Researcher: The target is the putative HNH nuclease YajD, possibly just one domain of it: MLKSCVYCGDIHDRKYVCDKKPNKQKVISKADKFRWTKAWQNKRKYIRDRDRHMCQVCLRELYNTQQRYNYTNIQVHHVVPLVEDFSKRLDDSNLISVCTYHHSMAERGEISREELFNIK

The starting binder is a nanobody: QVKLQESGGGLVQPGESLTLSCAVSVRNFEIFGFGWYRQAPGKQREMVASINEELLTYYLDSVKGRFTVSRDNTKNTVKLQMNSLKPEDTAIYYCNAFQLLGGKLSDYWGQGTQVTVSS

Folding the sequences together gives this model.
């Protein structure tokens, strides 16, 4: 029986194991463990204060910004992802506060890394 | 070009109030945003409150309902009304002015004023 896959959105046979299906055994990644550390919690707080608790992309009125001063649902984003280069995990220049909308765009590559690095 | 001078700090007992004031010397006061930051010994500096040129405010969760930031574009002053003060509010408080120019955020800082709330 074919059905839409909840993990990747493609249509598969229900017996097919999708590459995107999470492993049923709970696997704690190096990235997940890092996010639980006090070092990360302190750095996240520092970056939020640096960025005035605002989305830095919205502040510059980029990428379909609806309001310049956006304090809502702000995440601290790693421009170079943890899985790509863990050594940059606490580098201030690799960290930027963004709202959910712009965080999703950055993760999809719709905002370039160069542009995110140049936002100061 | 931009100078900030804080005043109004002091020693108070828990539950008392203080008003901090920041005198800002700048040509175009109305286009700046302002903030109050604090730093206690051994802790990271943290933003307590901010007010932008459109009068939109932000408050640290632990001070919401107790602190009020305001600006007077006629007198070029920024104020922080601090009510119901607690010992954990003890810190040096800094006035900050910020401006986004050409995509670059510029900051200007005062020297700070000490607020001490006895335990």
């Amino acid at each position: 029986m074919l059905k839409s896959c909840v993990y990747c959105g493609d249509i598969h046979d229900r017996k097919y194991v999708c590459d995107k299906k999470p492993n049923k055994q709970k696997v704690i990644s190096k990235a997940d463990k890092f996010r639980w550390t006090k070092a990360w919690q302190n750095k996240r707080k520092y970056i939020r204060d640096r960025d005035r608790h605002m989305c830095q992309v919205c502040l510059r009125e980029l990428y379909n910004t609806q309001q310049r001063y956006n304090y809502t649902n702000i995440q601290v984003h790693h421009v170079v992802p943890l899985v790509e280069d863990f050594s940059k995990r606490l580098d201030d220049s690799n960290l930027i506060s963004v709202c959910t909308y712009h965080h999703s765009m950055a993760e999809r590559g719709e905002i370039s890394r160069e542009e995110l690095f140049n936002i100061k | 070009q931009v100078k900030l001078q804080e005043s109004g700090g002091g020693l108070v007992q828990p539950g008392e109030s203080l008003t901090l004031s920041c005198a800002v010397s700048v040509r175009n006061f109305e286009i700046f945003g302002f903030g109050w930051y604090r730093q206690a010994p051994g802790k990271q500096r943290e933003m307590v409150a901010s007010i932008n040129e459109e009068l939109l405010t932000y408050y640290l969760d632990s001070v919401k309902g107790r602190f009020t930031v305001s600006r007077d574009n006629t007198k070029n002053t920024v104020k922080l009304q601090m009510n119901s003060l607690k010992p954990e509010d003890t810190a040096i408080y800094y006035c900050n002015a910020f401006q986004l120019l050409g995509g670059k955020l510029s900051d200007y800082w005062g020297q700070g004023t000490q607020v001490t709330v006895s335990s």

Where do they meet?

Modeller: Numbering each chain sequentially, the nanobody framework lies against target N42, K45 and D49, on a helix. CDR2 meets target H53, R68, Y69 and Y71, in loops, while CDR3 reaches target R52, L59 and R60. These structures and all effects on binding are computed estimates, untested by experiment. Each variant is compared with the template, the best design so far.

Researcher: What does N52S do in the binder's CDR2?

Modeller: Predicted binding is essentially unchanged. Serine rests against target Y69 as asparagine does, so the amide seems dispensable. The template keeps N52.

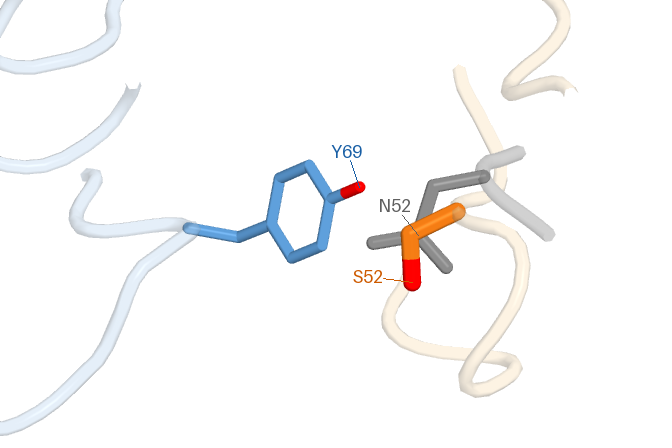
Binder N52S beside target Y69, with the old side chain gray, the new one orange and target residues blue. In every panel, a dashed line is a polar contact in that particular model; some don't hold up in repeat predictions, and the text doesn't count them.

Researcher: And L100Y, in CDR3?

Modeller: The calculation disfavors it. Leucine lies against target L59 and R60, whereas tyrosine leaves L59 and touches R60 and R68. Binder G103 also loses its backbone hydrogen bond to target R60. The rigid ring may be too bulky for the loop to sit as before, and L100 stays.

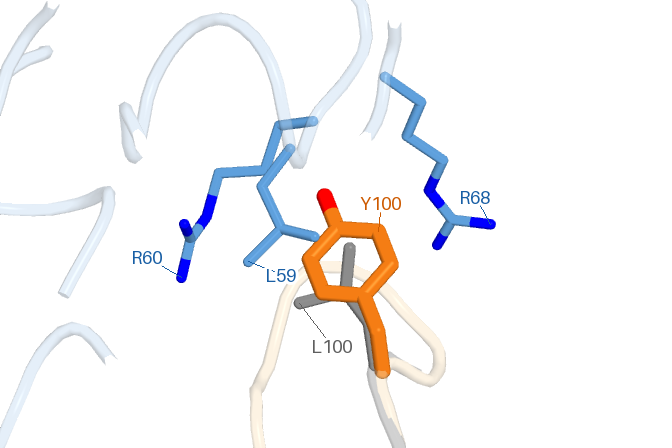
Binder L100Y with target L59, R60 and R68.

Researcher: How does E54G/Y58L/G103R fare, spanning CDR2 and CDR3?

Modeller: It is a better predicted binder and becomes the template. R103 keeps the backbone hydrogen bond to target R60, and its side chain adds contact with target L62 and a salt bridge to E115. L58 gives up tyrosine's hydrogen bond to target H53 but still touches H53 and Y71. E54 only grazes target Y69, and glycine makes no lasting contact.

Elsewhere, binder M47 gains contact with target D49, while binder L100 and L105 lose target L59 and R52, respectively. With the substitutions made together, none can take the credit alone.

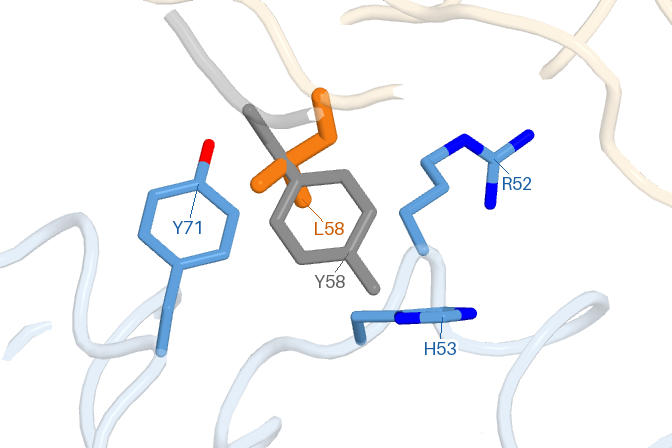
Binder Y58L with target R52, H53 and Y71.

Researcher: What about D107W in CDR3?

Modeller: It is a far poorer predicted binder, with no reliable placement on the target. Aspartate forms a salt bridge with target R52. Tryptophan removes that charge and adds considerable bulk, either of which could be responsible. D107 stays.

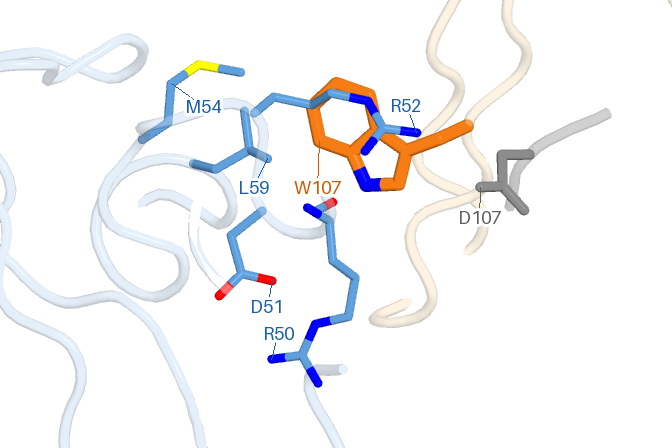
Binder D107W with target R50, D51, R52, M54 and L59.

Researcher: What happens with F98L/L100S/R103L, all in CDR3?

Modeller: This variant is disfavored and is set aside. L98 retains phenylalanine's contacts with target R52 and M54 and adds Y69, including a backbone hydrogen bond. S100 leaves target R60 for hydrogen bonds with L59, R68 and Y69. L103 touches target R60 but lacks arginine's backbone bond to it, along with the L62 contact and E115 salt bridge.

The whole binder shifts. CDR2 gains contacts around target Y69 and Y71, but framework Y37, Q44 and E46 lose their polar links to target D49, N42 and K45. The new contacts apparently fail to compensate for those lost.

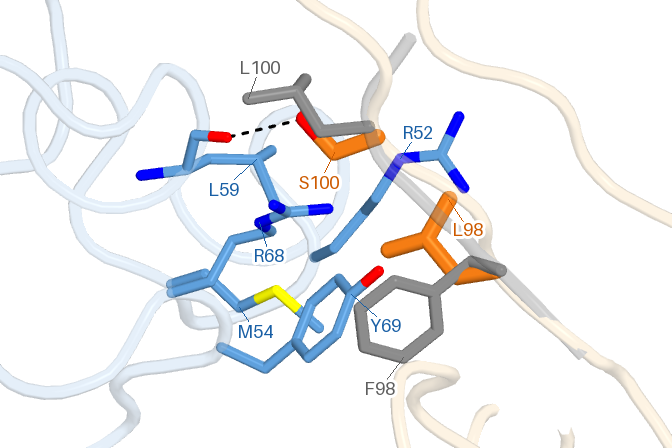
Binder L100S and F98L with target R52, M54, L59, R68 and Y69, the old binder overlaid on the new pose.

Researcher: And L100M by itself?

Modeller: The calculation has no clear preference, so leucine remains. Methionine trades target R60 for L59 and R68, while binder N52 loses target Y69 and binder R103 loses its salt bridge to target E115. A flexible hydrophobic chain seems acceptable here, and that bridge may not be essential.

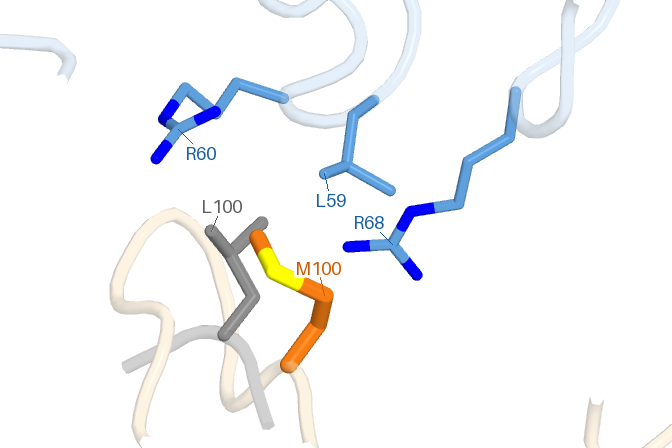
Binder L100M with target L59, R60 and R68.

Researcher: What does K104R do in CDR3?

Modeller: It makes little difference to predicted binding. Both side chains are positive and merely brush target R60, so the swap changes little at the interface. K104 is retained.

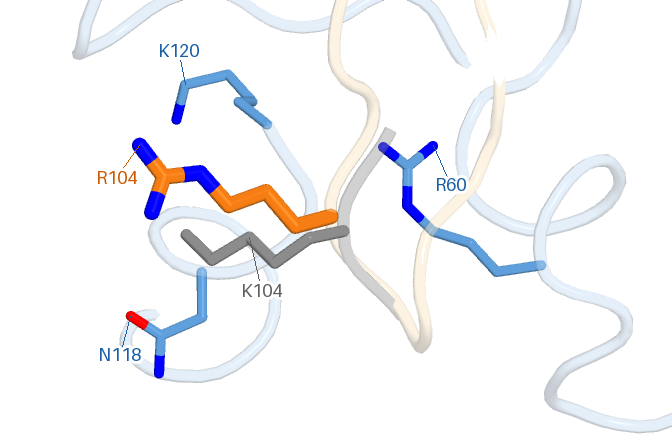
Binder K104R with target R60, N118 and K120.

Researcher: How about N52T in CDR2?

Modeller: Threonine is favored and enters the template. It touches target Y69 just as asparagine does, so the contacts don't explain the gain. Its branched shape, which serine lacks, might fit the ring more snugly or steady the loop.

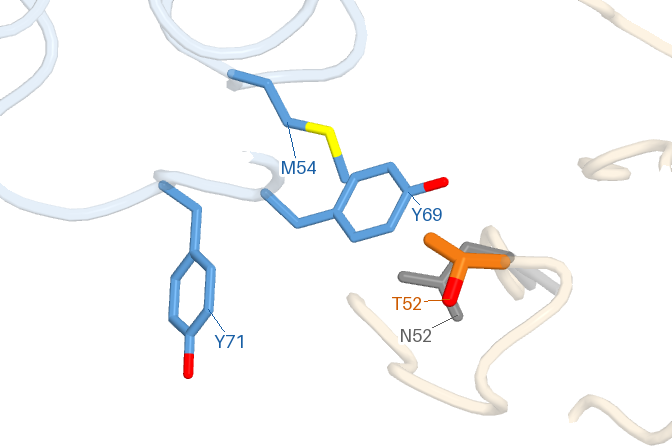
Binder N52T with target M54, Y69 and Y71.

Researcher: And G54Q, in the same loop?

Modeller: That gives a better predicted binder, and Q54 is carried forward. Glycine has no steady partner, whereas glutamine reaches target Y69. It plausibly helps by covering more of that aromatic side chain without adding charge.

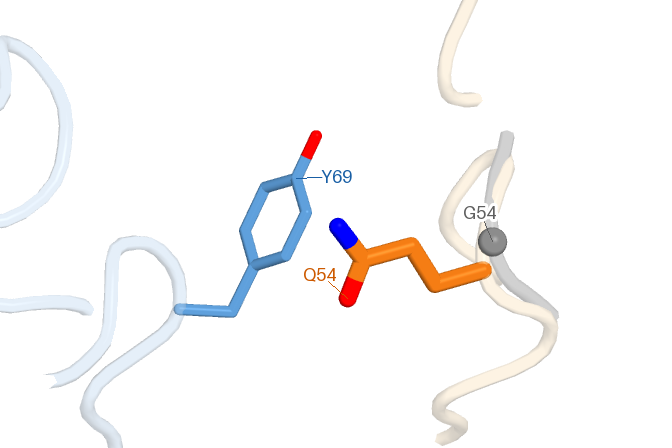
Binder G54Q with target Y69.

Researcher: What comes of E53V/F98Q/D107Y?

Modeller: The calculation strongly disfavors it and finds no dependable bound arrangement, so the template stands. There, E53 touches and hydrogen-bonds to target Y69, F98 lies against target R52, and D107 pairs with the same arginine. Removing both an aromatic and an acidic partner of target R52 may be costly, though the individual effects can't be separated.

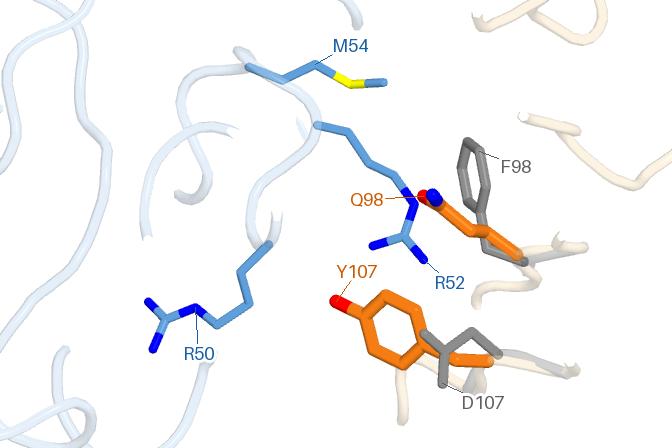
Binder F98Q and D107Y with target R50, R52 and M54, the variant overlaid on the template's pose.

Researcher: What about F98W alone?

Modeller: The calculation favors it, and W98 joins the template. Phenylalanine touches only target R52 here, while tryptophan also reaches M54, L59 and Y69. Its electron-rich ring may suit the arginine's positive charge. Whether the wider reach itself helps is uncertain.

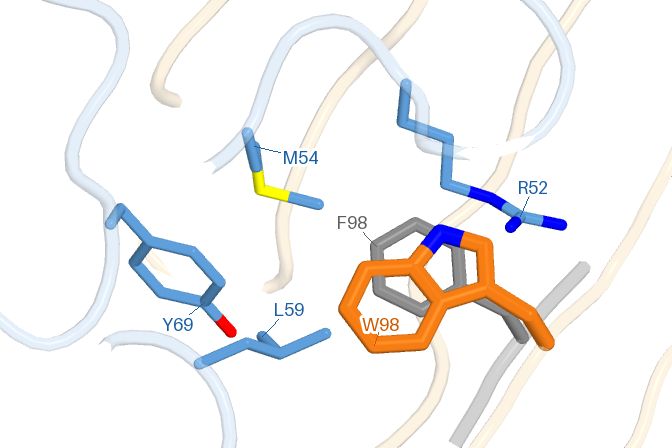
Binder F98W with target R52, M54, L59 and Y69.

Researcher: How does L100V compare?

Modeller: It comes out about level. The shorter valine keeps leucine's contact with target L59 but loses R60, suggesting that a modest aliphatic side chain is enough. The template keeps leucine.

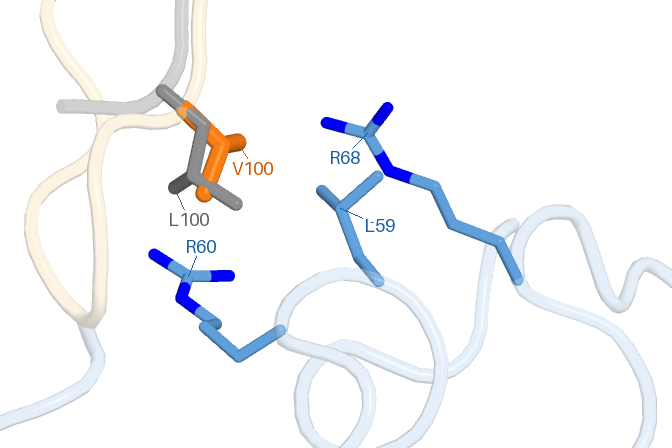
Binder L100V with target L59, R60 and R68.

Researcher: And E53F in CDR2?

Modeller: This is a poorer predicted binder. Phenylalanine still lies against target Y69, but cannot reproduce glutamate's hydrogen bond to it or its salt bridge with target R68. Those polar interactions appear to be worth more than ring contact, and E53 stays.

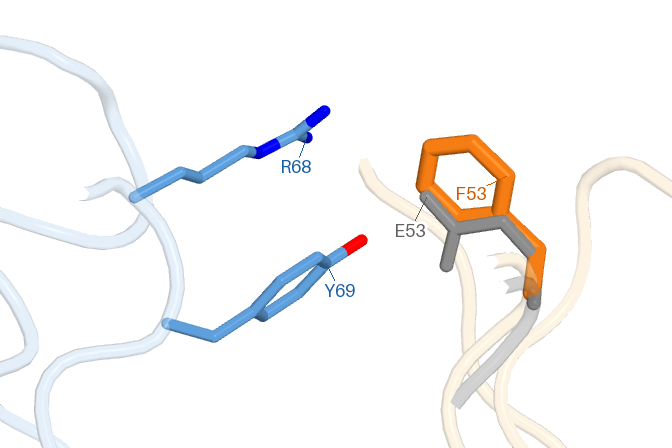
Binder E53F with target R68 and Y69.

Researcher: What does W98Y do in CDR3?

Modeller: Predicted binding holds about steady, and W98 remains. Tyrosine keeps target R52 but loses M54, L59 and Y69, so tryptophan's extra contacts are unlikely to explain its advantage over phenylalanine fully. Tyrosine and tryptophan both offer an aromatic ring with a polar group, which may suit the arginine's surroundings.

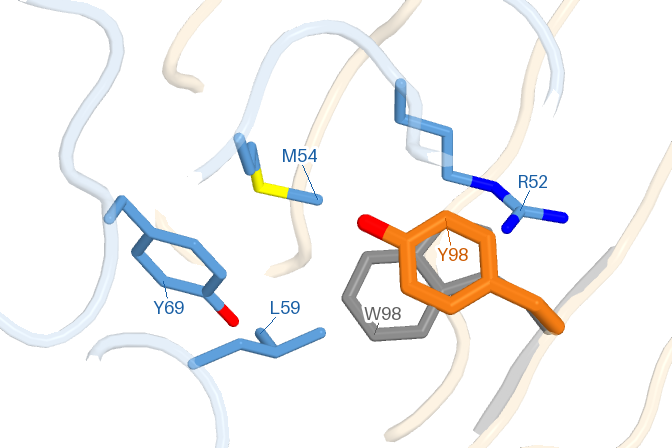
Binder W98Y with target R52, M54, L59 and Y69.

Researcher: What about R103K?

Modeller: It is neither favored nor disfavored, so arginine stays. Lysine preserves the backbone hydrogen bond to target R60 and the contact with L62, but loses I119 and the E115 salt bridge. Again, that bridge seems dispensable.

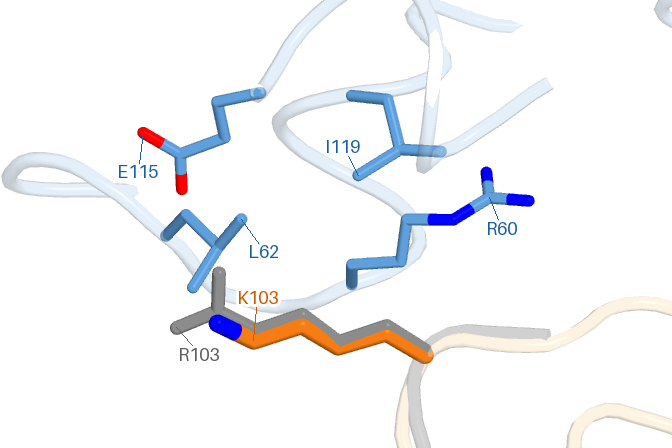
Binder R103K with target R60, L62, E115 and I119.

Researcher: And L56Q in CDR2?

Modeller: The prediction hardly moves, and L56 is kept. Glutamine touches target Y69 as leucine does, although binder Q44 loses its packing against target N42. This position apparently need not be strictly hydrophobic.

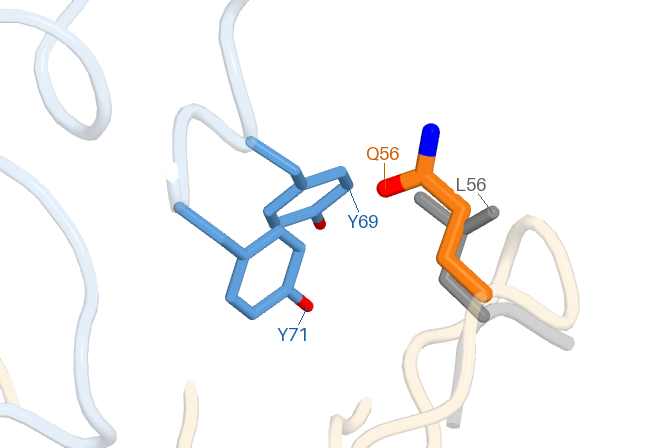
Binder L56Q with target Y69 and Y71.

Researcher: Which design is best overall?

Modeller: The one carrying N52T/E54Q/Y58L/F98W/G103R relative to the start. It is a far better predicted binder than the starting nanobody, with a confidently modeled interface.

Its sequence is: QVKLQESGGGLVQPGESLTLSCAVSVRNFEIFGFGWYRQAPGKQREMVASITEQLLTLYLDSVKGRFTVSRDNTKNTVKLQMNSLKPEDTAIYYCNAWQLLGRKLSDYWGQGTQVTVSS

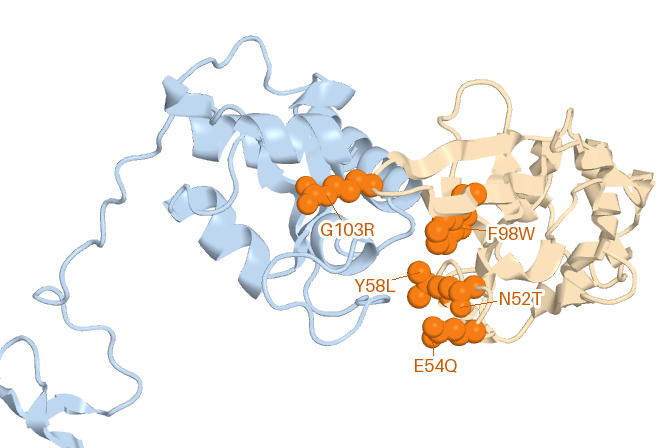
The final complex, with the target pale blue, the binder pale orange and side chains that differ from the start as orange spheres.

Researcher: So what does this target want from a binder?

Modeller: The predictions favor surrounding target R52 with an acid at binder position 107 and tryptophan or tyrosine at 98, with binder N96 adding a hydrogen bond. Around target R68 and Y69, they favor binder E53, flanked by T52 and Q54, while position 56 accepts leucine or glutamine.

Near target L59, binder position 100 does comparably with leucine, methionine or valine. Arginine and lysine serve alike at binder 103, touching target L62 while the backbone bonds to R60. Binder L58 covers target H53 and Y71, though its own contribution is not isolated. Framework Y37, Q44, E46 and M47 hold the target helix through N42, K45 and D49, and these polar links look worth preserving.

The calculations argue against replacing binder D107 or E53 with an aromatic residue, placing tyrosine at 100, or reshaping CDR3 in a way that pulls the framework off that helix.